Designing a nanobody against MntR

A tyrosine on one helix of MntR, a bacterial transcriptional regulator, offers a binder both an aromatic ring and a hydroxyl group. Around it lies a mostly helical site where nonpolar side chains mingle with lysines and glutamates. The structures and outcomes here are computed rather than measured, so read every effect on binding as a prediction.

Target sequence: MKIQKAAEDYLETMLMLKEEKGYIRSIDIAQHLGVTKPSVTYSTKRLRENGYITMDNDGLITLTETGMEIATRIYTRHKVLTDLFTKLGVPADIAREDACKVEHDLSPETFEAICEANKKF

Starting nanobody: EVQLVESGGGVVQPGRSLRLSCAASGFTMGKIQMHWVRQAPGKGLEWIGNILLVGYTEYNPSLKSLVTISRDDSTNTLYLQMNSLRAEDTAIYYCARGFMFPTSGKITPGSFDYWGKGTLVTVSS

Predicted complex (target, then binder):
Amino acid sequence: MKIQKAAEDYLETMLMLKEEKGYIRSIDIAQHLGVTKPSVTYSTKRLRENGYITMDNDGLITLTETGMEIATRIYTRHKVLTDLFTKLGVPADIAREDACKVEHDLSPETFEAICEANKKF
Amino acid sequence: EVQLVESGGGVVQPGRSLRLSCAASGFTMGKIQMHWVRQAPGKGLEWIGNILLVGYTEYNPSLKSLVTISRDDSTNTLYLQMNSLRAEDTAIYYCARGFMFPTSGKITPGSFDYWGKGTLVTVSS
């Protein structure tokens, strides 16, 4: 099943929060993404229904194995693209921003070619 | 059942190189972020580096020039190559499965869901 960009952004944010704070809460997602709490509630409900996360009685979020695979895949794309752009001479902040814009839209074939090219730098 | 088994440790002279291995079973290593971590005597855990899904690696900045992480997907085995070993590299070396940003080098609660038993490396003249 192909996941949408917004859902991928949520899963990547959840990884970042887990690493930074050790836990994932809806309020921290809302603050990080700059979205409302009702928007977070809607999106996390969809992610639960699709089997990407679980949420306990206290509202703490855990990524499932499937959610972790998707989040890690997007994180990997972000890192590889940022690295490529930096090697091409793009300033670090711009490289990260542009990687975020591109990471969801590349076909698997194009991303694999980018990975191979990146190894040769 | 998920298992991680490190090997290749032992006594080695300063200035020499050593390659550690981590054999994984119960999961496909190439689908998950893998790490090397070490603990020197009387010290806390120190993150060495990781390897991501496409073979992209990230390292603790203080160790970057001394270590290389690689993975052989056909044998489901993770490697740590260490060069120019020093007495301060004496530690128990662990492989671990899980996610961690490389920003601090610190292990956070719940970062790794599976750990190996570790392999001892002693750097001694």
């Amino acid at each position: 099943m192909k996941i949408q960009k917004a859902a991928e952004d949520y899963l990547e944010t959840m990884l970042m929060l887990k690493e930074e704070k050790g836990y994932i809460r809806s309020i921290d997602i809302a603050q990080h993404l700059g979205v409302t709490k009702p928007s977070v509630t809607y999106s996390t409900k969809r992610l639960r229904e699709n089997g990407y996360i679980t949420m306990d009685n206290d509202g703490l979020i855990t990524l499932t194995e499937t959610g972790m695979e998707i989040a890690t895949r997007i994180y990997t794309r972000h890192k590889v693209l940022t690295d490529l752009f930096t090697k091409l001479g793009v300033p670090a902040d711009i490289a990260r921003e542009d990687a975020c814009k591109v990471e969801h839209d590349l076909s698997p074939e194009t991303f694999e070619a980018i990975c191979e090219a990146n190894k040769k730098f | 059942e998920v298992q991680l088994v490190e090997s290749g440790g032992g006594v080695v002279q300063p200035g020499r190189s050593l390659r550690l291995s981590c054999a994984a079973s119960g999961f496909t290593m190439g689908k998950i972020q893998m790490h090397w971590v070490r603990q020197a005597p009387g010290k806390g855990l120190e993150w060495i580096g990781n390897i991501l899904l496409v073979g992209y690696t990230e390292y603790n900045p203080s160790l970057k020039s001394l270590v290389t992480i690689s993975r052989d997907d056909s044998t489901n085995t993770l490697y740590l190559q260490m060069n120019s070993l020093r007495a301060e590299d004496t530690a128990i070396y662990y492989c671990a499965r899980g996610f961690m940003f490389p920003t601090s080098g610190k292990i956070t609660p719940g970062s790794f869901d599976y750990w190996g038993k570790g392999t001892l490396v002693t750097v001694s003249s």

Residues are numbered sequentially along each chain, without an antibody numbering scheme. At the start, the nanobody's CDR2 loop lies along the target helix that carries Thr72, Tyr75, Thr76 and Lys79. Its CDR3 loop also meets target Tyr75, along with Leu15, Lys18, Glu19 and Glu65. Each trial mutates the running best and is compared with it.

Trial 1. Good or bad for binding: L52Y?

Prediction: Bad. In CDR2, binder Leu52 rests against target Tyr75, Thr76 and Lys79. With tyrosine there, the nanobody cannot be placed reliably on the target, so there are no new contacts to inspect. A long, rigid ring may fit poorly in a space that accommodates leucine. The starting design remains the running best.

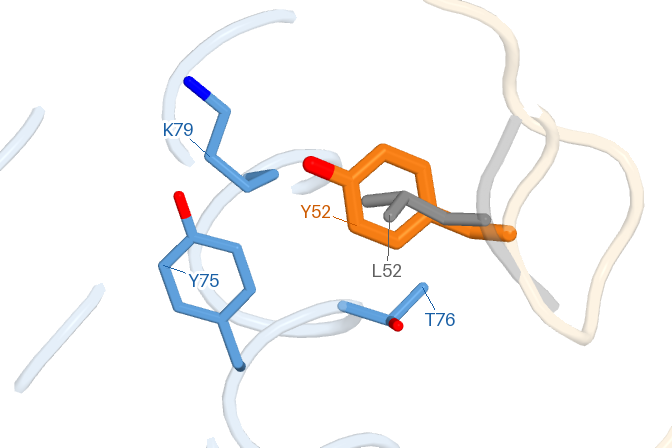
L52Y beside target Tyr75, Thr76 and Lys79, with the old side chain in gray, the new one in orange and target residues in blue. These views use one predicted model apiece and draw its polar contacts as dashes; the discussion ignores those that don't recur across predictions.

Trial 2. Would K106G be a step backward for this binder?

Prediction: Yes, modelled binding worsens. Binder Lys106, in CDR3, only grazes target Glu19, yet the glycine variant has no dependable bound arrangement. So faint a contact does not explain the loss, although glycine might make the loop too flexible. Lys106 stays.

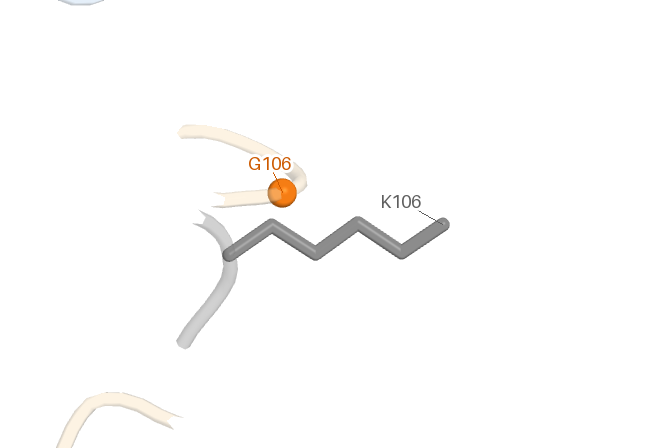
K106G in the binder, with no target residue near enough to draw.

Trial 3. What happens to binding in the L53P variant?

Prediction: It likely goes up. Binder Leu53, in CDR2, touches target Thr72 and Arg73, whereas proline keeps only Thr72. Binder Phe101 also loses its contact with target Glu19, so the contacts do not account for the gain. Proline restricts the backbone and may hold CDR2 in a shape that suits the helix. L53P is carried forward.

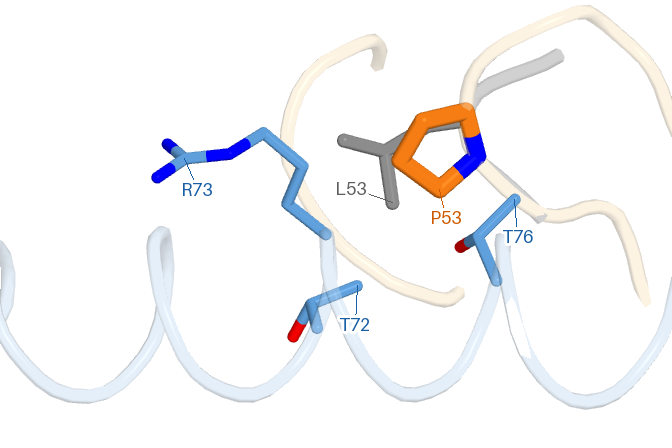
L53P with target Thr72, Arg73 and Thr76.

Trial 4. Good or bad for binding: M100R?

Prediction: Neither good nor bad. Binder Met100, in CDR3, lies against target Glu19. Arginine could in principle pair with that acid, but it hardly reaches it. Elsewhere, binder Pro53 meets target Thr76, while binder Phe101 regains its contact with target Glu19 and binder Ser104 hydrogen bonds to the same glutamate. These additions bring no net predicted benefit, and Met100 stays.

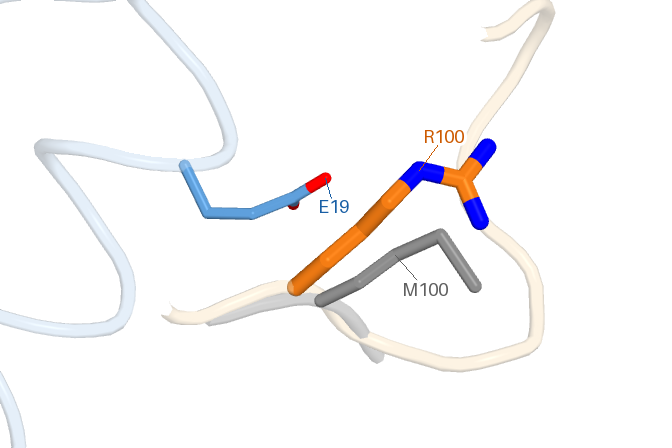
M100R with target Glu19.

Trial 5. Would K31N/R97E/G110N set this binder back?

Prediction: Yes, computed binding worsens greatly. In the running best, Lys31 of CDR1 leans on target Glu69, Arg97 of CDR3 forms a salt bridge with target Glu65, and Gly110 of CDR3 has no lasting target contact. The variant yields no trustworthy complex. Turning Arg97 into an acid would replace attraction to target Glu65 with repulsion, a plausible cause, but any of the three mutations could contribute. None is kept.

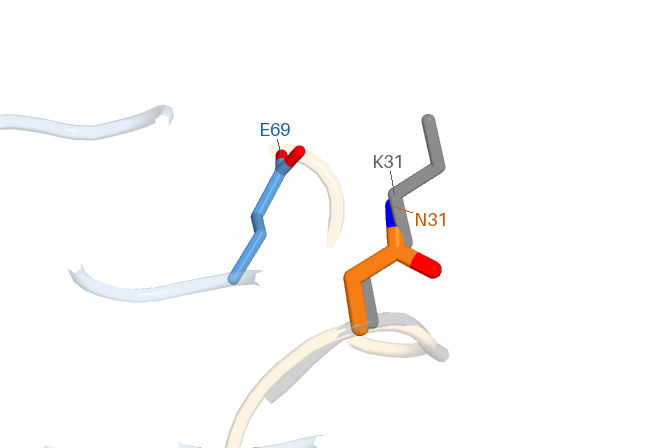
K31N with target Glu69.

Trial 6. What happens to binding with M100N?

Prediction: It likely stays put. Where binder Met100 presses against target Glu19, the shorter, polar asparagine only brushes target Glu19 and Tyr75. Since arginine and asparagine both stand in for methionine with little effect, this side chain probably contributes little at this stage. The running best is unchanged.

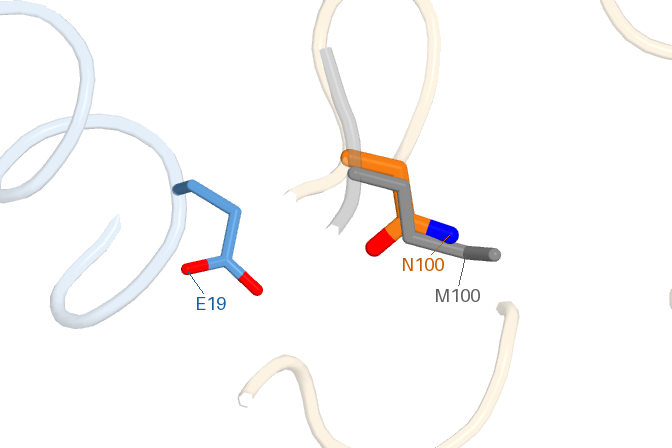
M100N with target Glu19.

Trial 7. Good or bad for binding: L52Y, now with Pro53 beside it in the binder?

Prediction: Bad, by a wide margin. Binder Leu52 still sits against target Tyr75, Thr76 and Lys79, and tyrosine again leaves the nanobody's placement uncertain. The neighbouring proline does not rescue the mutation, which suggests that the difficulty lies in how tyrosine fits this spot. Leu52 stays.

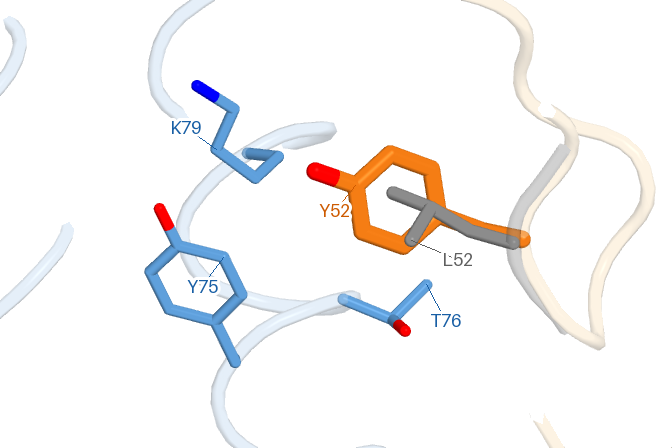
L52Y with target Tyr75, Thr76 and Lys79.

Trial 8. Would P53L/Y56W/F99Y be a step backward?

Prediction: Yes, a large one. In CDR2, binder Pro53 contacts target Thr72, and binder Tyr56 lies across target Lys79, Val80 and Asp83. In CDR3, Phe99 meets target Leu15, Glu19 and Tyr75. No reliable pose emerges for the variant. It undoes the helpful proline and enlarges two aromatic side chains already in contact with the target, so both loop shape and crowding may matter. Their shares cannot be separated, and all three mutations are dropped.

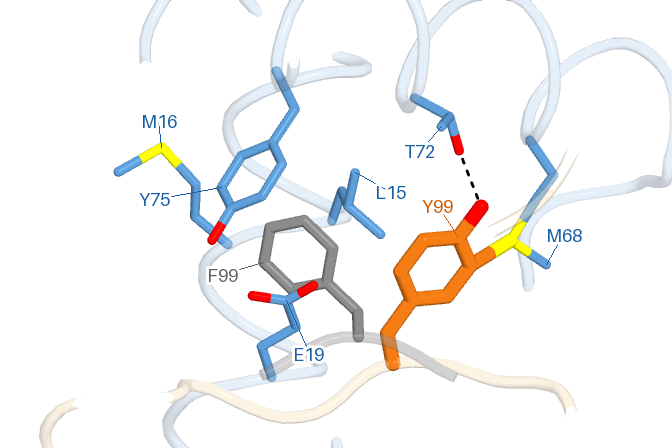
F99Y among target Leu15, Met16, Glu19, Met68, Thr72 and Tyr75.

Trial 9. What happens to binding in the L52V variant?

Prediction: It likely drops sharply. The contacts of binder Leu52 with target Tyr75, Thr76 and Lys79 give way to a complex too uncertain to read. Valine is also nonpolar, but it is shorter and branches closer to the backbone. With both a larger and a smaller replacement faring poorly, the position appears to need leucine's particular reach and shape. Leu52 is retained.

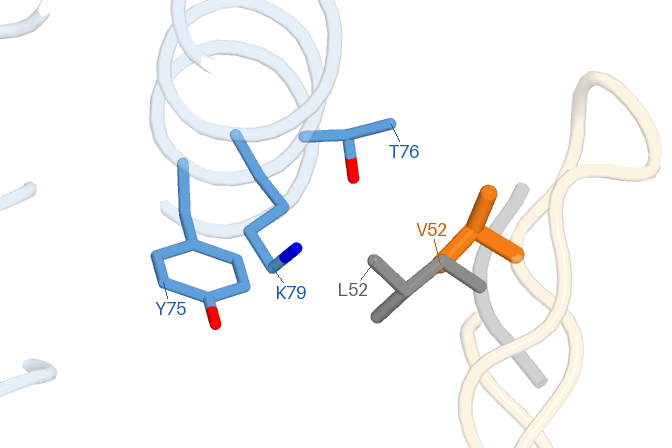
L52V with target Tyr75, Thr76 and Lys79.

Trial 10. Good or bad for binding: I32L?

Prediction: Good. Binder Ile32, in CDR1, only skims target Met68, Glu69 and Thr72, while leucine settles firmly against Met68 and Glu69. The two side chains are the same size, but leucine branches one carbon farther out. That probably puts its methyl groups within better reach of the methionine and the glutamate's nonpolar stem. I32L joins L53P in the running best.

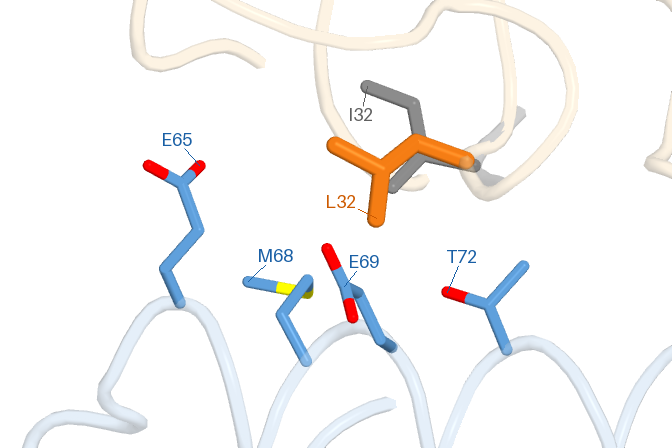
I32L with target Glu65, Met68, Glu69 and Thr72.

Trial 11. Would F101P be a step backward for this binder?

Prediction: No, a step forward. Binder Phe101, in CDR3, contacts target Met16 and Tyr75, and proline keeps only Tyr75. Other contacts shift too. Binder Gln33 now rests on target Tyr75, and binder Glu58 hydrogen bonds to it. Binder Phe99 trades target Glu19 and Tyr75 for Lys18, and binder Thr108 loses a hydrogen bond to the backbone of target Glu19. The benefit may come from a stiffer loop that reseats the nanobody around the tyrosine. F101P is carried forward.

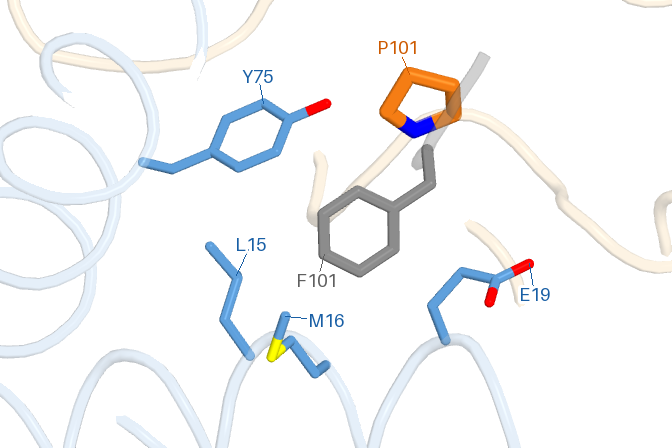
F101P with target Leu15, Met16, Glu19 and Tyr75.

Trial 12. What happens to binding with L32I/V54D/R97D?

Prediction: It likely falls steeply. Binder Leu32 sits on target Met68 and Glu69, Val54 of CDR2 touches target Thr76 and Cys115, and binder Arg97 pairs with target Glu65. The variant cannot be positioned with confidence. Each mutation has a possible cost: the first reverses an earlier gain, the second puts a charge in a largely nonpolar contact, and the third sets acid against acid. None can be singled out, and none is kept.

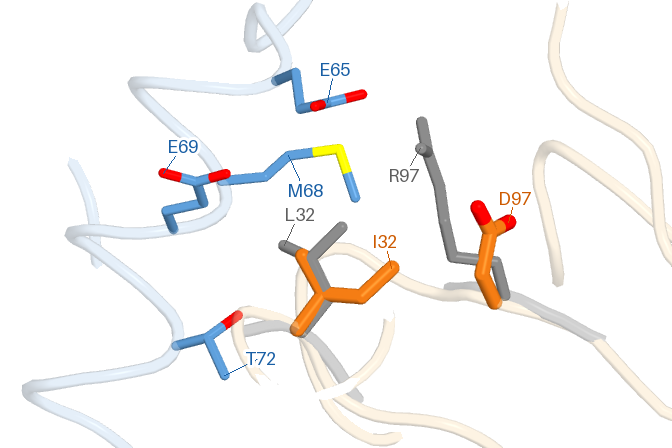
L32I and R97D, with the variant laid onto the earlier design's pose, near target Glu65, Met68, Glu69 and Thr72.

Trial 13. Good or bad for binding: I107V?

Prediction: Neither. At this CDR3 position, neither isoleucine nor valine keeps a consistent contact with the target. Trimming one carbon from a side chain outside the interface probably leaves the binding surface much as it is. The running best keeps Ile107.

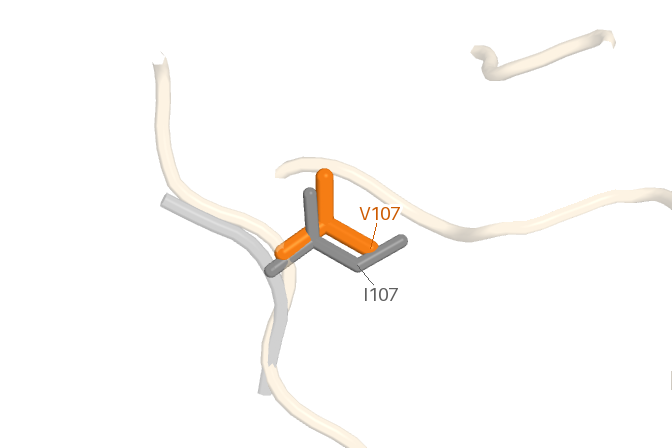
I107V in the binder, with no target residue close enough to show.

Trial 14. Would P53S set this binder back?

Prediction: Yes, expected binding is far weaker. Binder Pro53 now nestles against target Thr72 and Thr76, while the serine variant finds no convincing position. Proline outperforms both the larger leucine and the small, polar serine, so simply removing bulk is unlikely to explain its advantage. Its ring probably supplies backbone restraint together with a compact nonpolar surface. Pro53 stays.

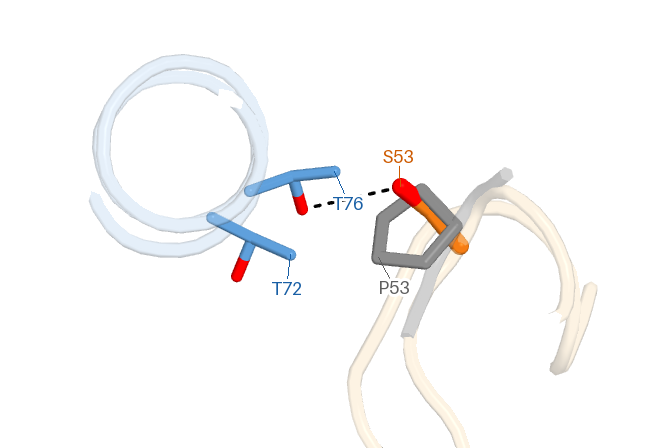
P53S with target Thr72 and Thr76.

Trial 15. What happens to binding in the Y56Q variant?

Prediction: It likely goes down a long way. Binder Tyr56 spreads over target Lys79, Val80 and Asp83, and with glutamine the bound arrangement becomes unclear. Glutamine can make hydrogen bonds, but it lacks the broad ring that presumably covers the valine and the lysine's hydrocarbon chain. Tyr56 is retained.

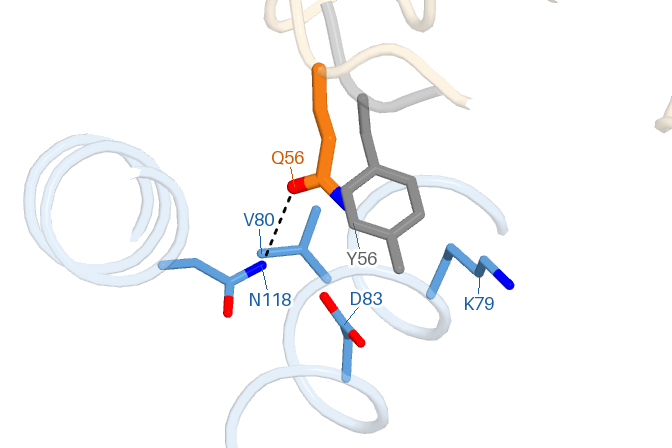
Y56Q with target Lys79, Val80, Asp83 and Asn118.

Trial 16. Good or bad for binding: F99L/P102K/S111D?

Prediction: Good. All three mutations lie in CDR3. Binder Leu99 keeps the phenylalanine's contacts with target Leu15, Lys18 and Met68 and adds Leu63. Binder Pro102 scarcely reaches target Glu19, whereas lysine lies along target Glu20, Lys21 and Gly22. Binder Ser111 has no regular partner on the target, but aspartate forms a salt bridge with target Lys18.

Elsewhere, binder Arg97 fits more closely against target Glu65, and binder Thr103 makes a backbone-to-backbone hydrogen bond with target Glu19. Binder Glu58 loses its hydrogen bond to target Tyr75, and binder Met100 leaves target Leu15 and Met16. Better nonpolar fit and the new charge pair plausibly outweigh these losses, but the credit belongs to the set. All three are carried forward.

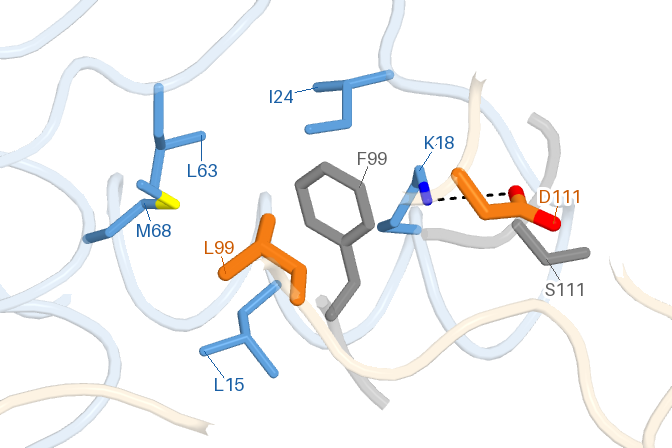
F99L and S111D with target Leu15, Lys18, Ile24, Leu63 and Met68.

Trial 17. Would K106E be a step backward for this binder?

Prediction: No, more like standing still. Neither binder Lys106 nor its glutamate replacement holds a contact with the target. Tolerance of a reversed charge suggests that the earlier loss with glycine reflects backbone flexibility, although that trial starts from a different design. K106E is not adopted.

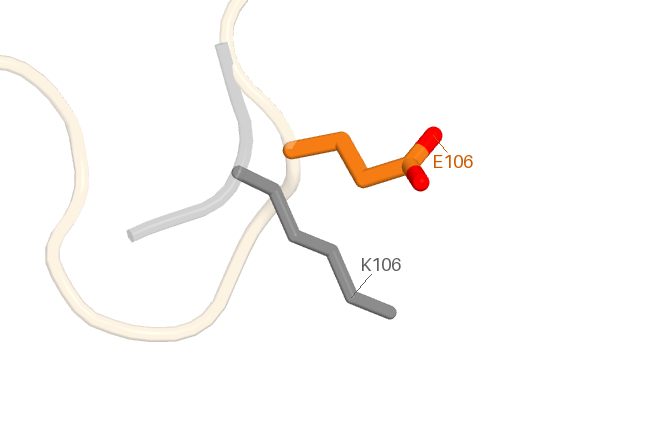
K106E in the binder, with no target residue within drawing range.

The best design overall carries I32L/L53P/F99L/F101P/P102K/S111D. It is predicted to bind far better than the starting nanobody, and its interface is modelled with confidence.

Final nanobody: EVQLVESGGGVVQPGRSLRLSCAASGFTMGKLQMHWVRQAPGKGLEWIGNILPVGYTEYNPSLKSLVTISRDDSTNTLYLQMNSLRAEDTAIYYCARGLMPKTSGKITPGDFDYWGKGTLVTVSS

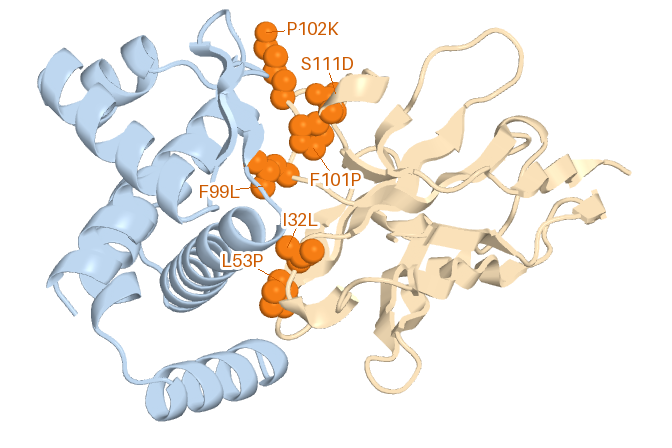
The whole final complex, with the target in pale blue, the binder in pale orange and the side chains that differ from the start as orange spheres.

What does MntR want from a binder? Along the helix bearing target Tyr75, the predictions favor a closely fitted CDR2, with leucine at binder position 52, proline at 53 and the tyrosine ring at 56. Nonpolar binder Val54 meets target Cys115 nearby. In CDR1 they favor Leu32 against target Met68 and Glu69. In CDR3 they favor Pro101, probably for loop shape, and the combination of Leu99, Lys102 and Asp111. Salt bridges complete the modelled interface, joining binder Glu58 to target Lys79, binder Arg97 to target Glu65, and binder Asp111 to target Lys18.

Binder positions 100 and 107 appear tolerant of the replacements tried, as does 106 of a charge reversal. The predictions argue against tyrosine or valine at 52, serine at 53, glutamine at 56 and glycine at 106. Acids at 54 and 97 also look worth avoiding, though they appear only alongside other mutations.